# A minibinder against an alphaproteobacterial acyl carrier protein

The starting design was a helical minibinder of 91 residues that rested its third and fourth helices against the target, an acyl carrier protein from Alphaproteobacteria.

Target sequence: MTNKVEDIEREILDLLAKQLPEGTQVSAEMRIARDLGLDSVGIMDFVMDIEDRFDISIPLDLIAELETVADLCTAARDLLKGAR

Starting design: SEEEKKKYIEELIDRLFEIVEEKAKDKEKPKNVLRKLIKKVRKLKDLDHAAMTLEFALIFLLEEGKDDETILYILELFIKKADRMEAAENQ

This is the structural model for those sequences.
Amino acid sequence: MTNKVEDIEREILDLLAKQLPEGTQVSAEMRIARDLGLDSVGIMDFVMDIEDRFDISIPLDLIAELETVADLCTAARDLLKGAR
Amino acid sequence: SEEEKKKYIEELIDRLFEIVEEKAKDKEKPKNVLRKLIKKVRKLKDLDHAAMTLEFALIFLLEEGKDDETILYILELFIKKADRMEAAENQ
């Protein structure tokens, strides 16, 4: 259980790093809008890439409340635990 | 009530057509894509999910719908999201 959760965070960080300029440092504490420079469309686009990767559907009201990459990881993790 | 939610959804649909008509230079293509979004949203079983999808599409269009390219991108984004939501409802 714990190992699955840690694996999800690593995968999300890896996916994010691949979408950013080479050499960009990424961490779970980074703010999606401010630190990654994404507008509303960009944030939604990235979140939906995560949804595609993990085959999940993150509720829209939760997407609107996401502040950090860690928040996104928590949301994805919680949805995967509920999926069985 | 379910009837009140359905009425609200229809009001959101009307508002979306008004905003697309107001903002888009091409009068047909964005409306056709909006009709596709509405068709997808009507397949959703959860009326709260349907209303929320339309609310967010409206918000994004109002905030960032500055040209036809962006309007079309926003509509296609929510079409994709609606499809994913429907898949989740059906497992």

On binder helix 3, Met52 and Phe56 lay against target Leu60, while Phe60 covered target Ser40, Val41 and Met44. Binder helix 4 ran across target Met44 and Met48 and presented Lys80, Lys81 and Arg84 to an acidic stretch comprising target Glu51, Asp52 and Asp55.

All structures and outcomes here were predicted by computation, and none was checked by experiment. Each round applied its edits to the running best and was judged against it.

## The hydrophobic face and its surroundings

Round 1 combined p.Phe56Asn and p.Phe78Ile, and scored far below the starting design. Binder Phe56 had packed against target Leu60 and Ala64, whereas the small, polar Asn only grazed Met44 and Leu60. Binder Phe78 had touched target Met44, but Ile made no lasting contact. Lost hydrophobic cover was the likely cost, though it could not be divided between the edits.

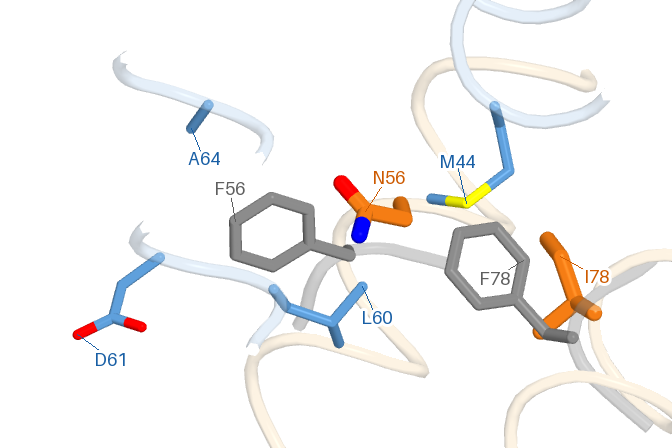
The edits p.Phe56Asn and p.Phe78Ile near target Met44, Leu60, Asp61 and Ala64, with old side chains in gray, new ones in orange and target residues in blue. In every panel, a dashed line is a polar contact in that particular model; only those that persist from model to model count as bonds in the text.

In round 2, p.Glu64Lys with p.Leu77Glu was strongly disfavored by the calculation. Binder Glu64 had sat near the like charge of target Asp39 and hydrogen-bonded to the Ser40 backbone, and binder Leu77 had rested on target Met44 and Met48. The variant could not be placed reliably. A carboxylate against those methionines was a plausible cause, but neither edit was tried alone.

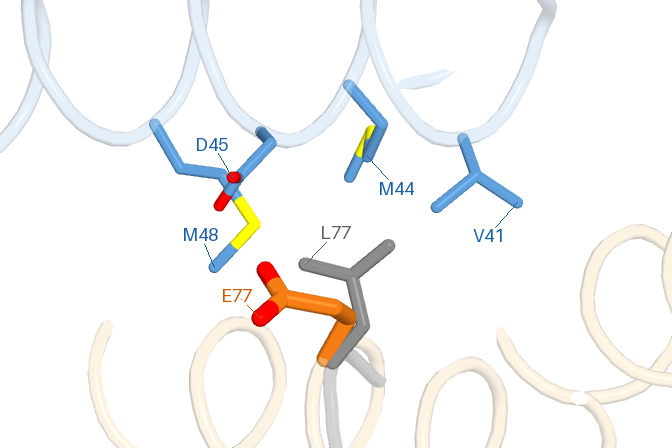
The edit p.Leu77Glu, with the variant laid onto the earlier pose, beside target Val41, Met44, Asp45 and Met48.

Round 3 made p.Ile19Val, which scored about level with the running best and was not kept. This position on binder helix 1 had no persistent contact with the target as either Ile or Val, consistent with a small trim away from the interface mattering little.

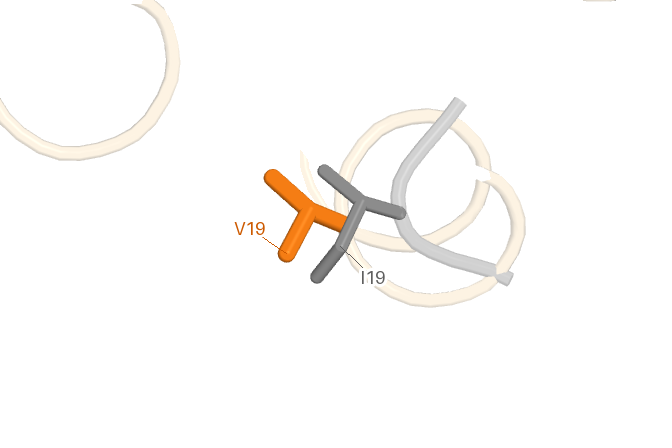
The edit p.Ile19Val, with no target residue near enough to be drawn.

## The acidic edge

The lone edit of round 4, p.Lys81Met, was computed to be highly unfavorable. Binder Lys81 had laid its chain against target Met44, Met48, Glu51 and Leu60, formed a salt bridge with Glu51, and hydrogen-bonded to Ser57 and the Ile58 backbone. With Met, no dependable pose emerged. Methionine offers a similar greasy stem without the charged tip, which suggested that the amino group helped anchor the binder.

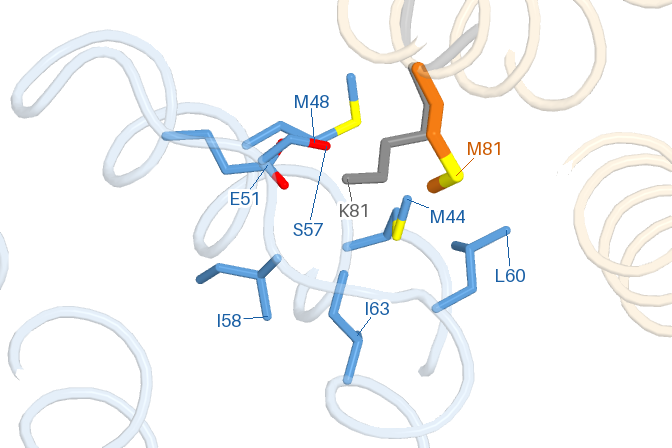
The edit p.Lys81Met, overlaid on the earlier pose, among target Met44, Met48, Glu51, Ser57, Ile58 and Leu60.

Round 5 paired p.Glu64Asn with p.Arg84Asn and scored above the running best. Binder Asn64 hydrogen-bonded to target Ser40 and packed on Val41, plausibly also relieving the repulsion between Glu64 and target Asp39. Binder Arg84 had formed salt bridges with target Asp52 and Asp55, packed on Glu51 and Ser57 and bonded to the Ile56 backbone; Asn84 simply hydrogen-bonded to Glu51. Binder Leu77 lost touch with target Met48. Both edits were carried forward.

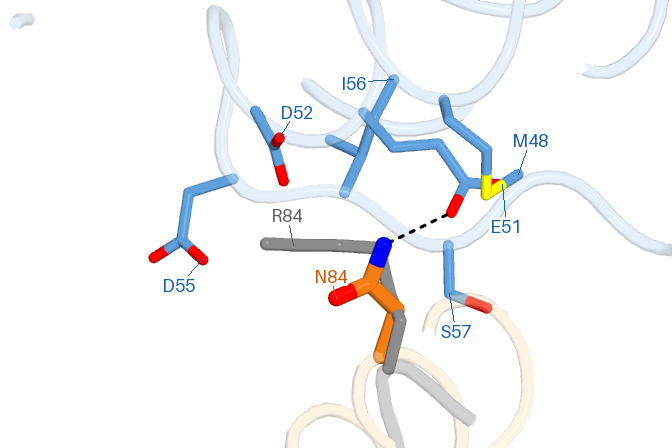
The edit p.Arg84Asn facing target Glu51, Asp52, Asp55 and Ser57.

Round 6 applied the reversion p.Asn84Arg, which the calculation disfavored. In place of the Asn hydrogen bond, binder Arg84 formed salt bridges with target Glu51, Asp52 and Asp55 and regained the Ile56 backbone, while binder Leu77 returned to target Met48. This isolated Asn84 as the preferred residue, although the contacts did not explain why. Exposed salt bridges may repay little of the cost of ordering and desolvating a long side chain.

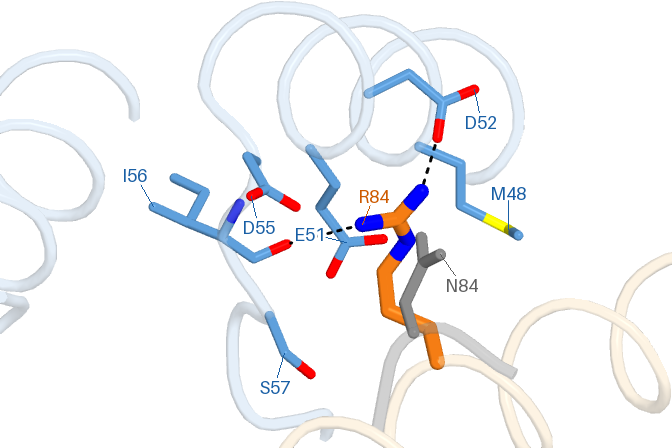
The edit p.Asn84Arg opposite target Glu51, Asp52, Asp55 and Ile56.

## Helix 3 over target Leu60 and Met44

In round 7, p.Met52Phe and p.Phe56Asn together scored far below the running best. Binder Met52 had packed on target Leu60 and Asp61, next to Phe56 on Leu60 and Ala64, and the variant had no trustworthy placement. Both pairs containing Asn56 had now fared very poorly, hinting that this patch needed a large nonpolar partner.

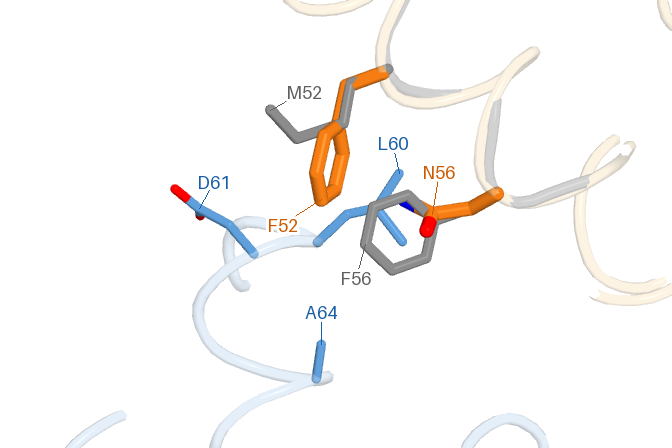
The edits p.Met52Phe and p.Phe56Asn, superposed on the earlier pose, by target Leu60, Asp61 and Ala64.

Round 8 tried p.Phe60Met, and the calculation disfavored it heavily. Binder Met60 covered the same target residues as Phe had: Ser40, Val41 and Met44. Elsewhere, binder Glu63 gained a hydrogen bond to target Ser40 and Leu77 reached Met48, while Lys81 lost its bond to target Ser57. These modest shifts did not clearly account for so large a drop.

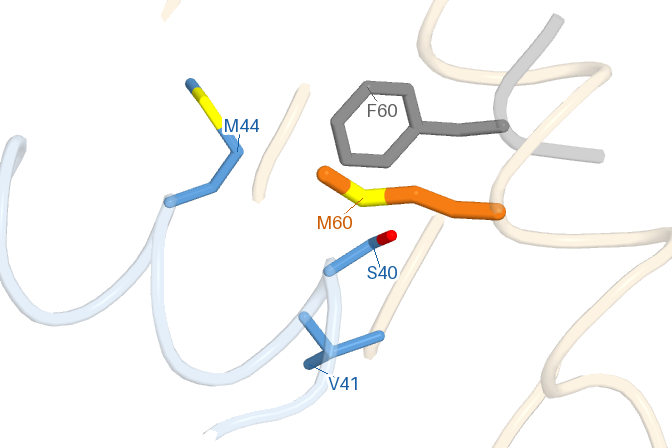
The edit p.Phe60Met over target Ser40, Val41 and Met44.

The edits of round 9, p.Met52Gln and p.Phe78Ile, were computed to be unfavorable. Binder Gln52 merely brushed target Leu60, where Met had packed on both Leu60 and Asp61. Binder Ile78 again failed to hold target Met44, and Leu77 lost that contact too. Thinner nonpolar packing at either site could have been responsible.

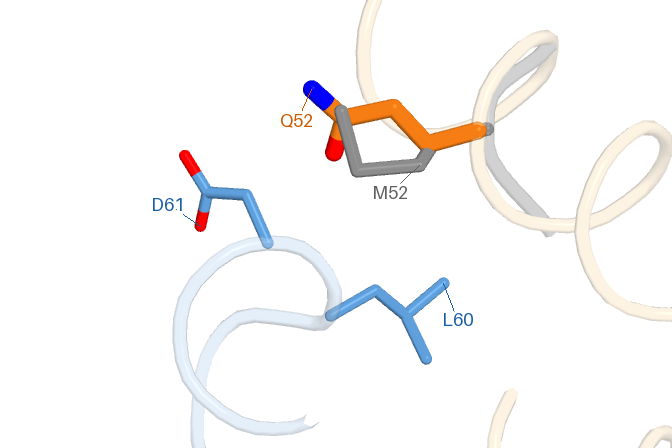
The edit p.Met52Gln next to target Leu60 and Asp61.

Round 10 introduced p.Thr53Ile and p.Phe56Ile, scoring well below the running best by a large margin. Binder Thr53 had only skimmed target Leu60, beside the packing of Phe56 on Leu60 and Ala64. The variant's pose was too uncertain to read. Both replacements were hydrophobic, so greasiness alone seemed insufficient; the reach of the aromatic ring may have mattered, or Ile53 may have crowded the site.

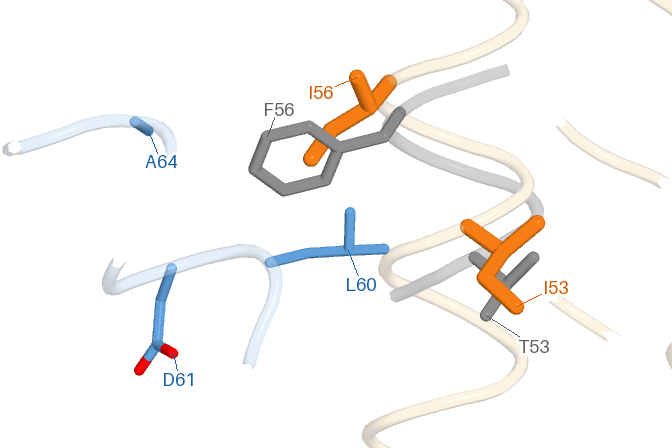
The edits p.Thr53Ile and p.Phe56Ile near target Leu60, Asp61 and Ala64.

## The rim, from target Asp39 to Ser57

In round 11, p.Tyr73His was favored by the calculation. Binder Tyr73 had packed on target Val41 and hydrogen-bonded to Asp45. His kept a hydrogen bond to Asp45 and packed against that residue instead of Val41. The smaller, more polar ring perhaps suited the carboxylate better. This edit joined Asn64 and Asn84 in the running best.

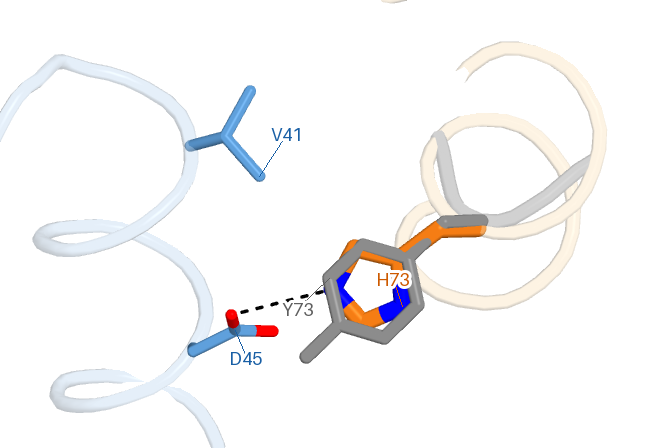
The edit p.Tyr73His beside target Val41 and Asp45.

Round 12 combined p.Asn64Glu and p.Asn84Arg, which scored below the running best. Binder Glu64 still contacted target Ser40 and Val41 but brought negative charge back near Asp39. Binder Arg84 traded the hydrogen bond to target Glu51 for salt bridges with Asp52 and Asp55, and Leu77 lost a contact with target Asp45. The result agreed with round 6 without revealing the share of Glu64.

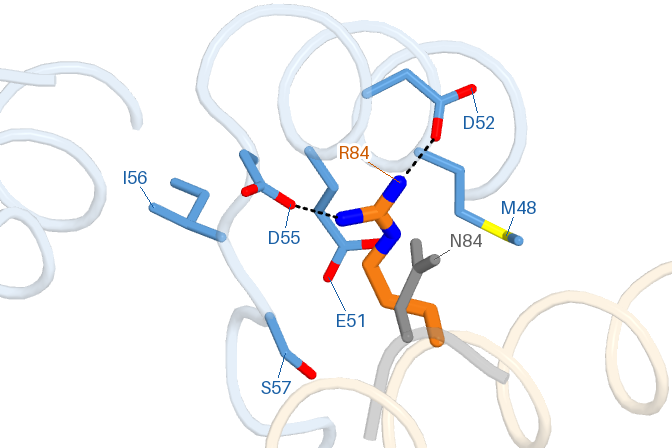
The edit p.Asn84Arg alongside target Glu51, Asp52, Asp55 and Ser57.

For round 13, p.Asn64Glu with p.Ala88Val was computed to be unfavorable. This time binder Glu64 lost the contacts Asn had made with target Ser40 and Val41, leaving only its proximity to the like-charged Asp39. Binder Val88 packed on target Ser57, which Ala had scarcely reached. Repulsion was a reasonable suspect, but either edit might have contributed.

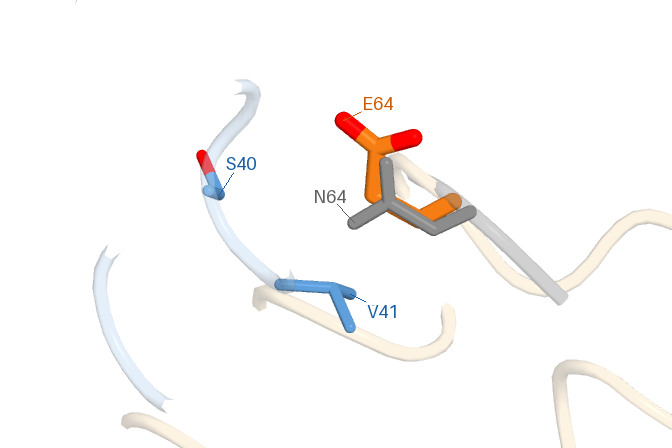
The edit p.Asn64Glu near target Ser40 and Val41.

Round 14 took p.Ala88Val alone, and it scored below the running best. Binder Val88 again turned a glancing touch on target Ser57 into packing, so the contacts gave no reason for the decline. Valine's branched side chain suits a helix less well than alanine's, which may have outweighed the gain. Round 13 therefore could not be blamed on Glu64 alone.

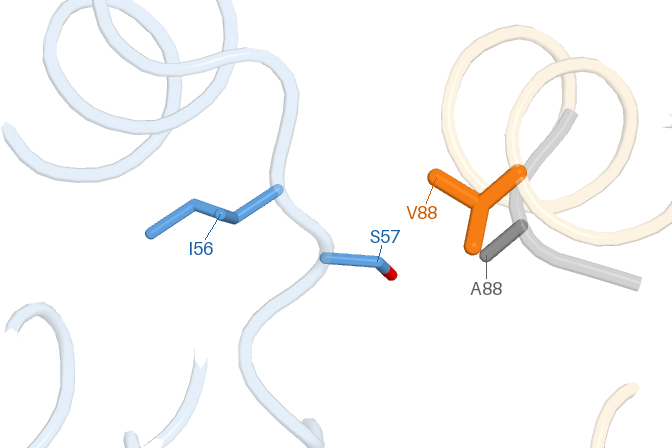
The edit p.Ala88Val by target Ile56 and Ser57.

## The central patch and its flanks

In round 15, the calculation disfavored p.Phe60Met together with p.Asn84Arg. Binder Met60 retained the packing on target Ser40, Val41 and Met44. Binder Arg84 replaced the Asn hydrogen bond with a salt bridge to target Asp55 and bonds to the backbone of Glu51 and Ile56. Target Met44 gained contact with binder Phe78 and lost it with Lys81. Once more, a well-connected Arg84 accompanied a poorer result.

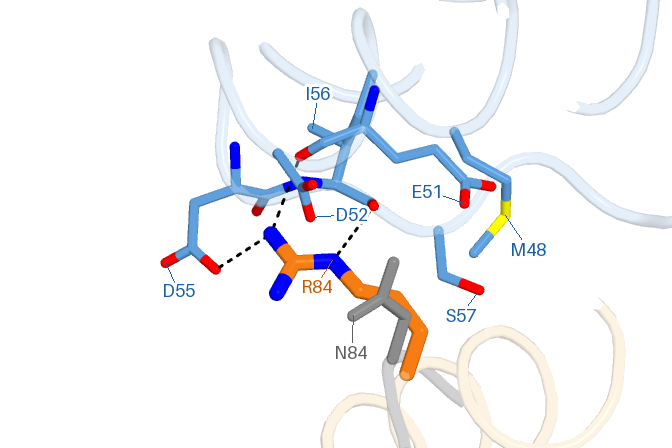
The edit p.Asn84Arg against target Glu51, Asp55, Ile56 and Ser57.

Round 16 made p.Phe60Met by itself, which was computed to be roughly neutral and was not adopted. Binder Met60 matched the contacts of Phe with target Ser40, Val41 and Met44, while Lys81 slipped off Met44. This pointed to Arg84 as the likelier liability in round 15. The same edit had been very costly in round 8, when the binder still had Tyr73, and the contacts left that difference unexplained.

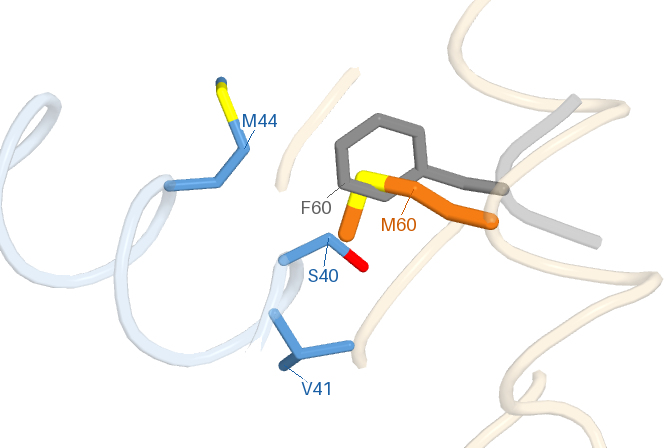
The edit p.Phe60Met facing target Ser40, Val41 and Met44.

Round 17 applied p.Met52Phe and scored below the running best. Binder Phe52 kept contact with target Asp61 but lost Leu60. Further away, binder Ile74, Leu77 and Lys81 lost packing on target Val41, Asp45 and Met44, respectively. The rigid ring may have fitted less well than flexible Met and shifted the binder; like Gln52, it failed to cover Leu60.

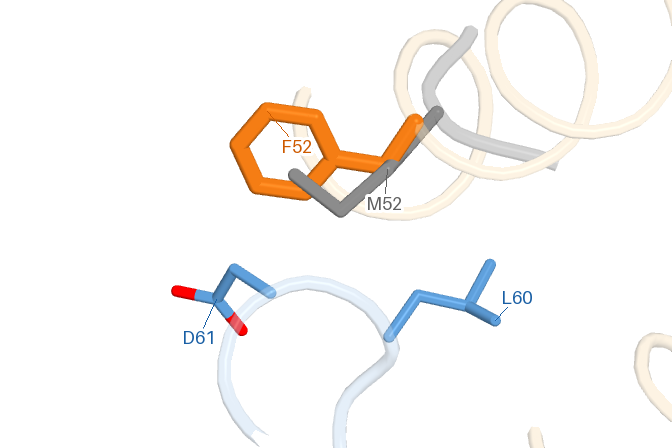
The edit p.Met52Phe at target Leu60 and Asp61.

## What the target wants from a binder

The best design overall came from round 11 and carried p.Glu64Asn, p.Tyr73His and p.Arg84Asn. It scored above the starting design, and its interface was predicted with confidence.

Final design: SEEEKKKYIEELIDRLFEIVEEKAKDKEKPKNVLRKLIKKVRKLKDLDHAAMTLEFALIFLLENGKDDETILHILELFIKKADNMEAAENQ

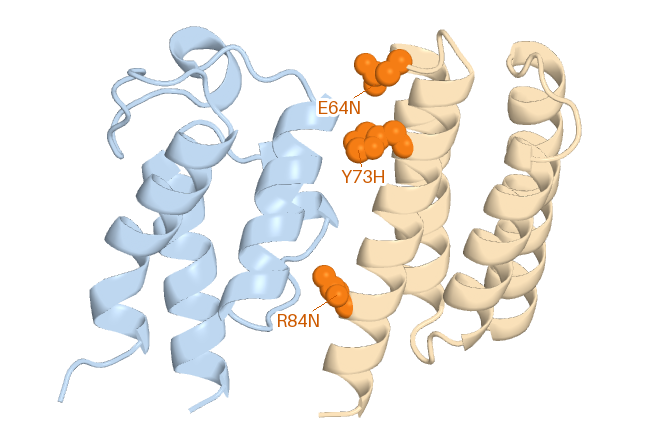
The whole final complex, with the target in pale blue, the binder in pale orange and side chains that differ from the start as orange spheres.

The predictions favored a hydrophobic center, with binder Met52 and Phe56 over target Leu60, Phe60 and Ile74 at target Val41, and Leu77 on target Met44 and Met48. Flexible, nonpolar Met was preferred at position 52, whereas support for Phe56, Leu77 and Phe78 came only from paired edits. Phe was the safer residue at position 60, since Met was tolerated in just one background.

Binder Lys81 gave the clearest case for a charge, combining nonpolar packing with a salt bridge to target Glu51. Binder Lys80 paired with target Asp52 but was never varied. Around the rim, the calculation favored compact polar side chains on the binder: His73 at target Asp45, Asn84 at Glu51 and, less certainly, Asn64 at Ser40.

The predictions argued against removing the charge of binder Lys81, placing polar residues on the hydrophobic face, and probably setting an acid beside target Asp39. They also disfavored binder Arg84 and Val88, although both added contact with the target.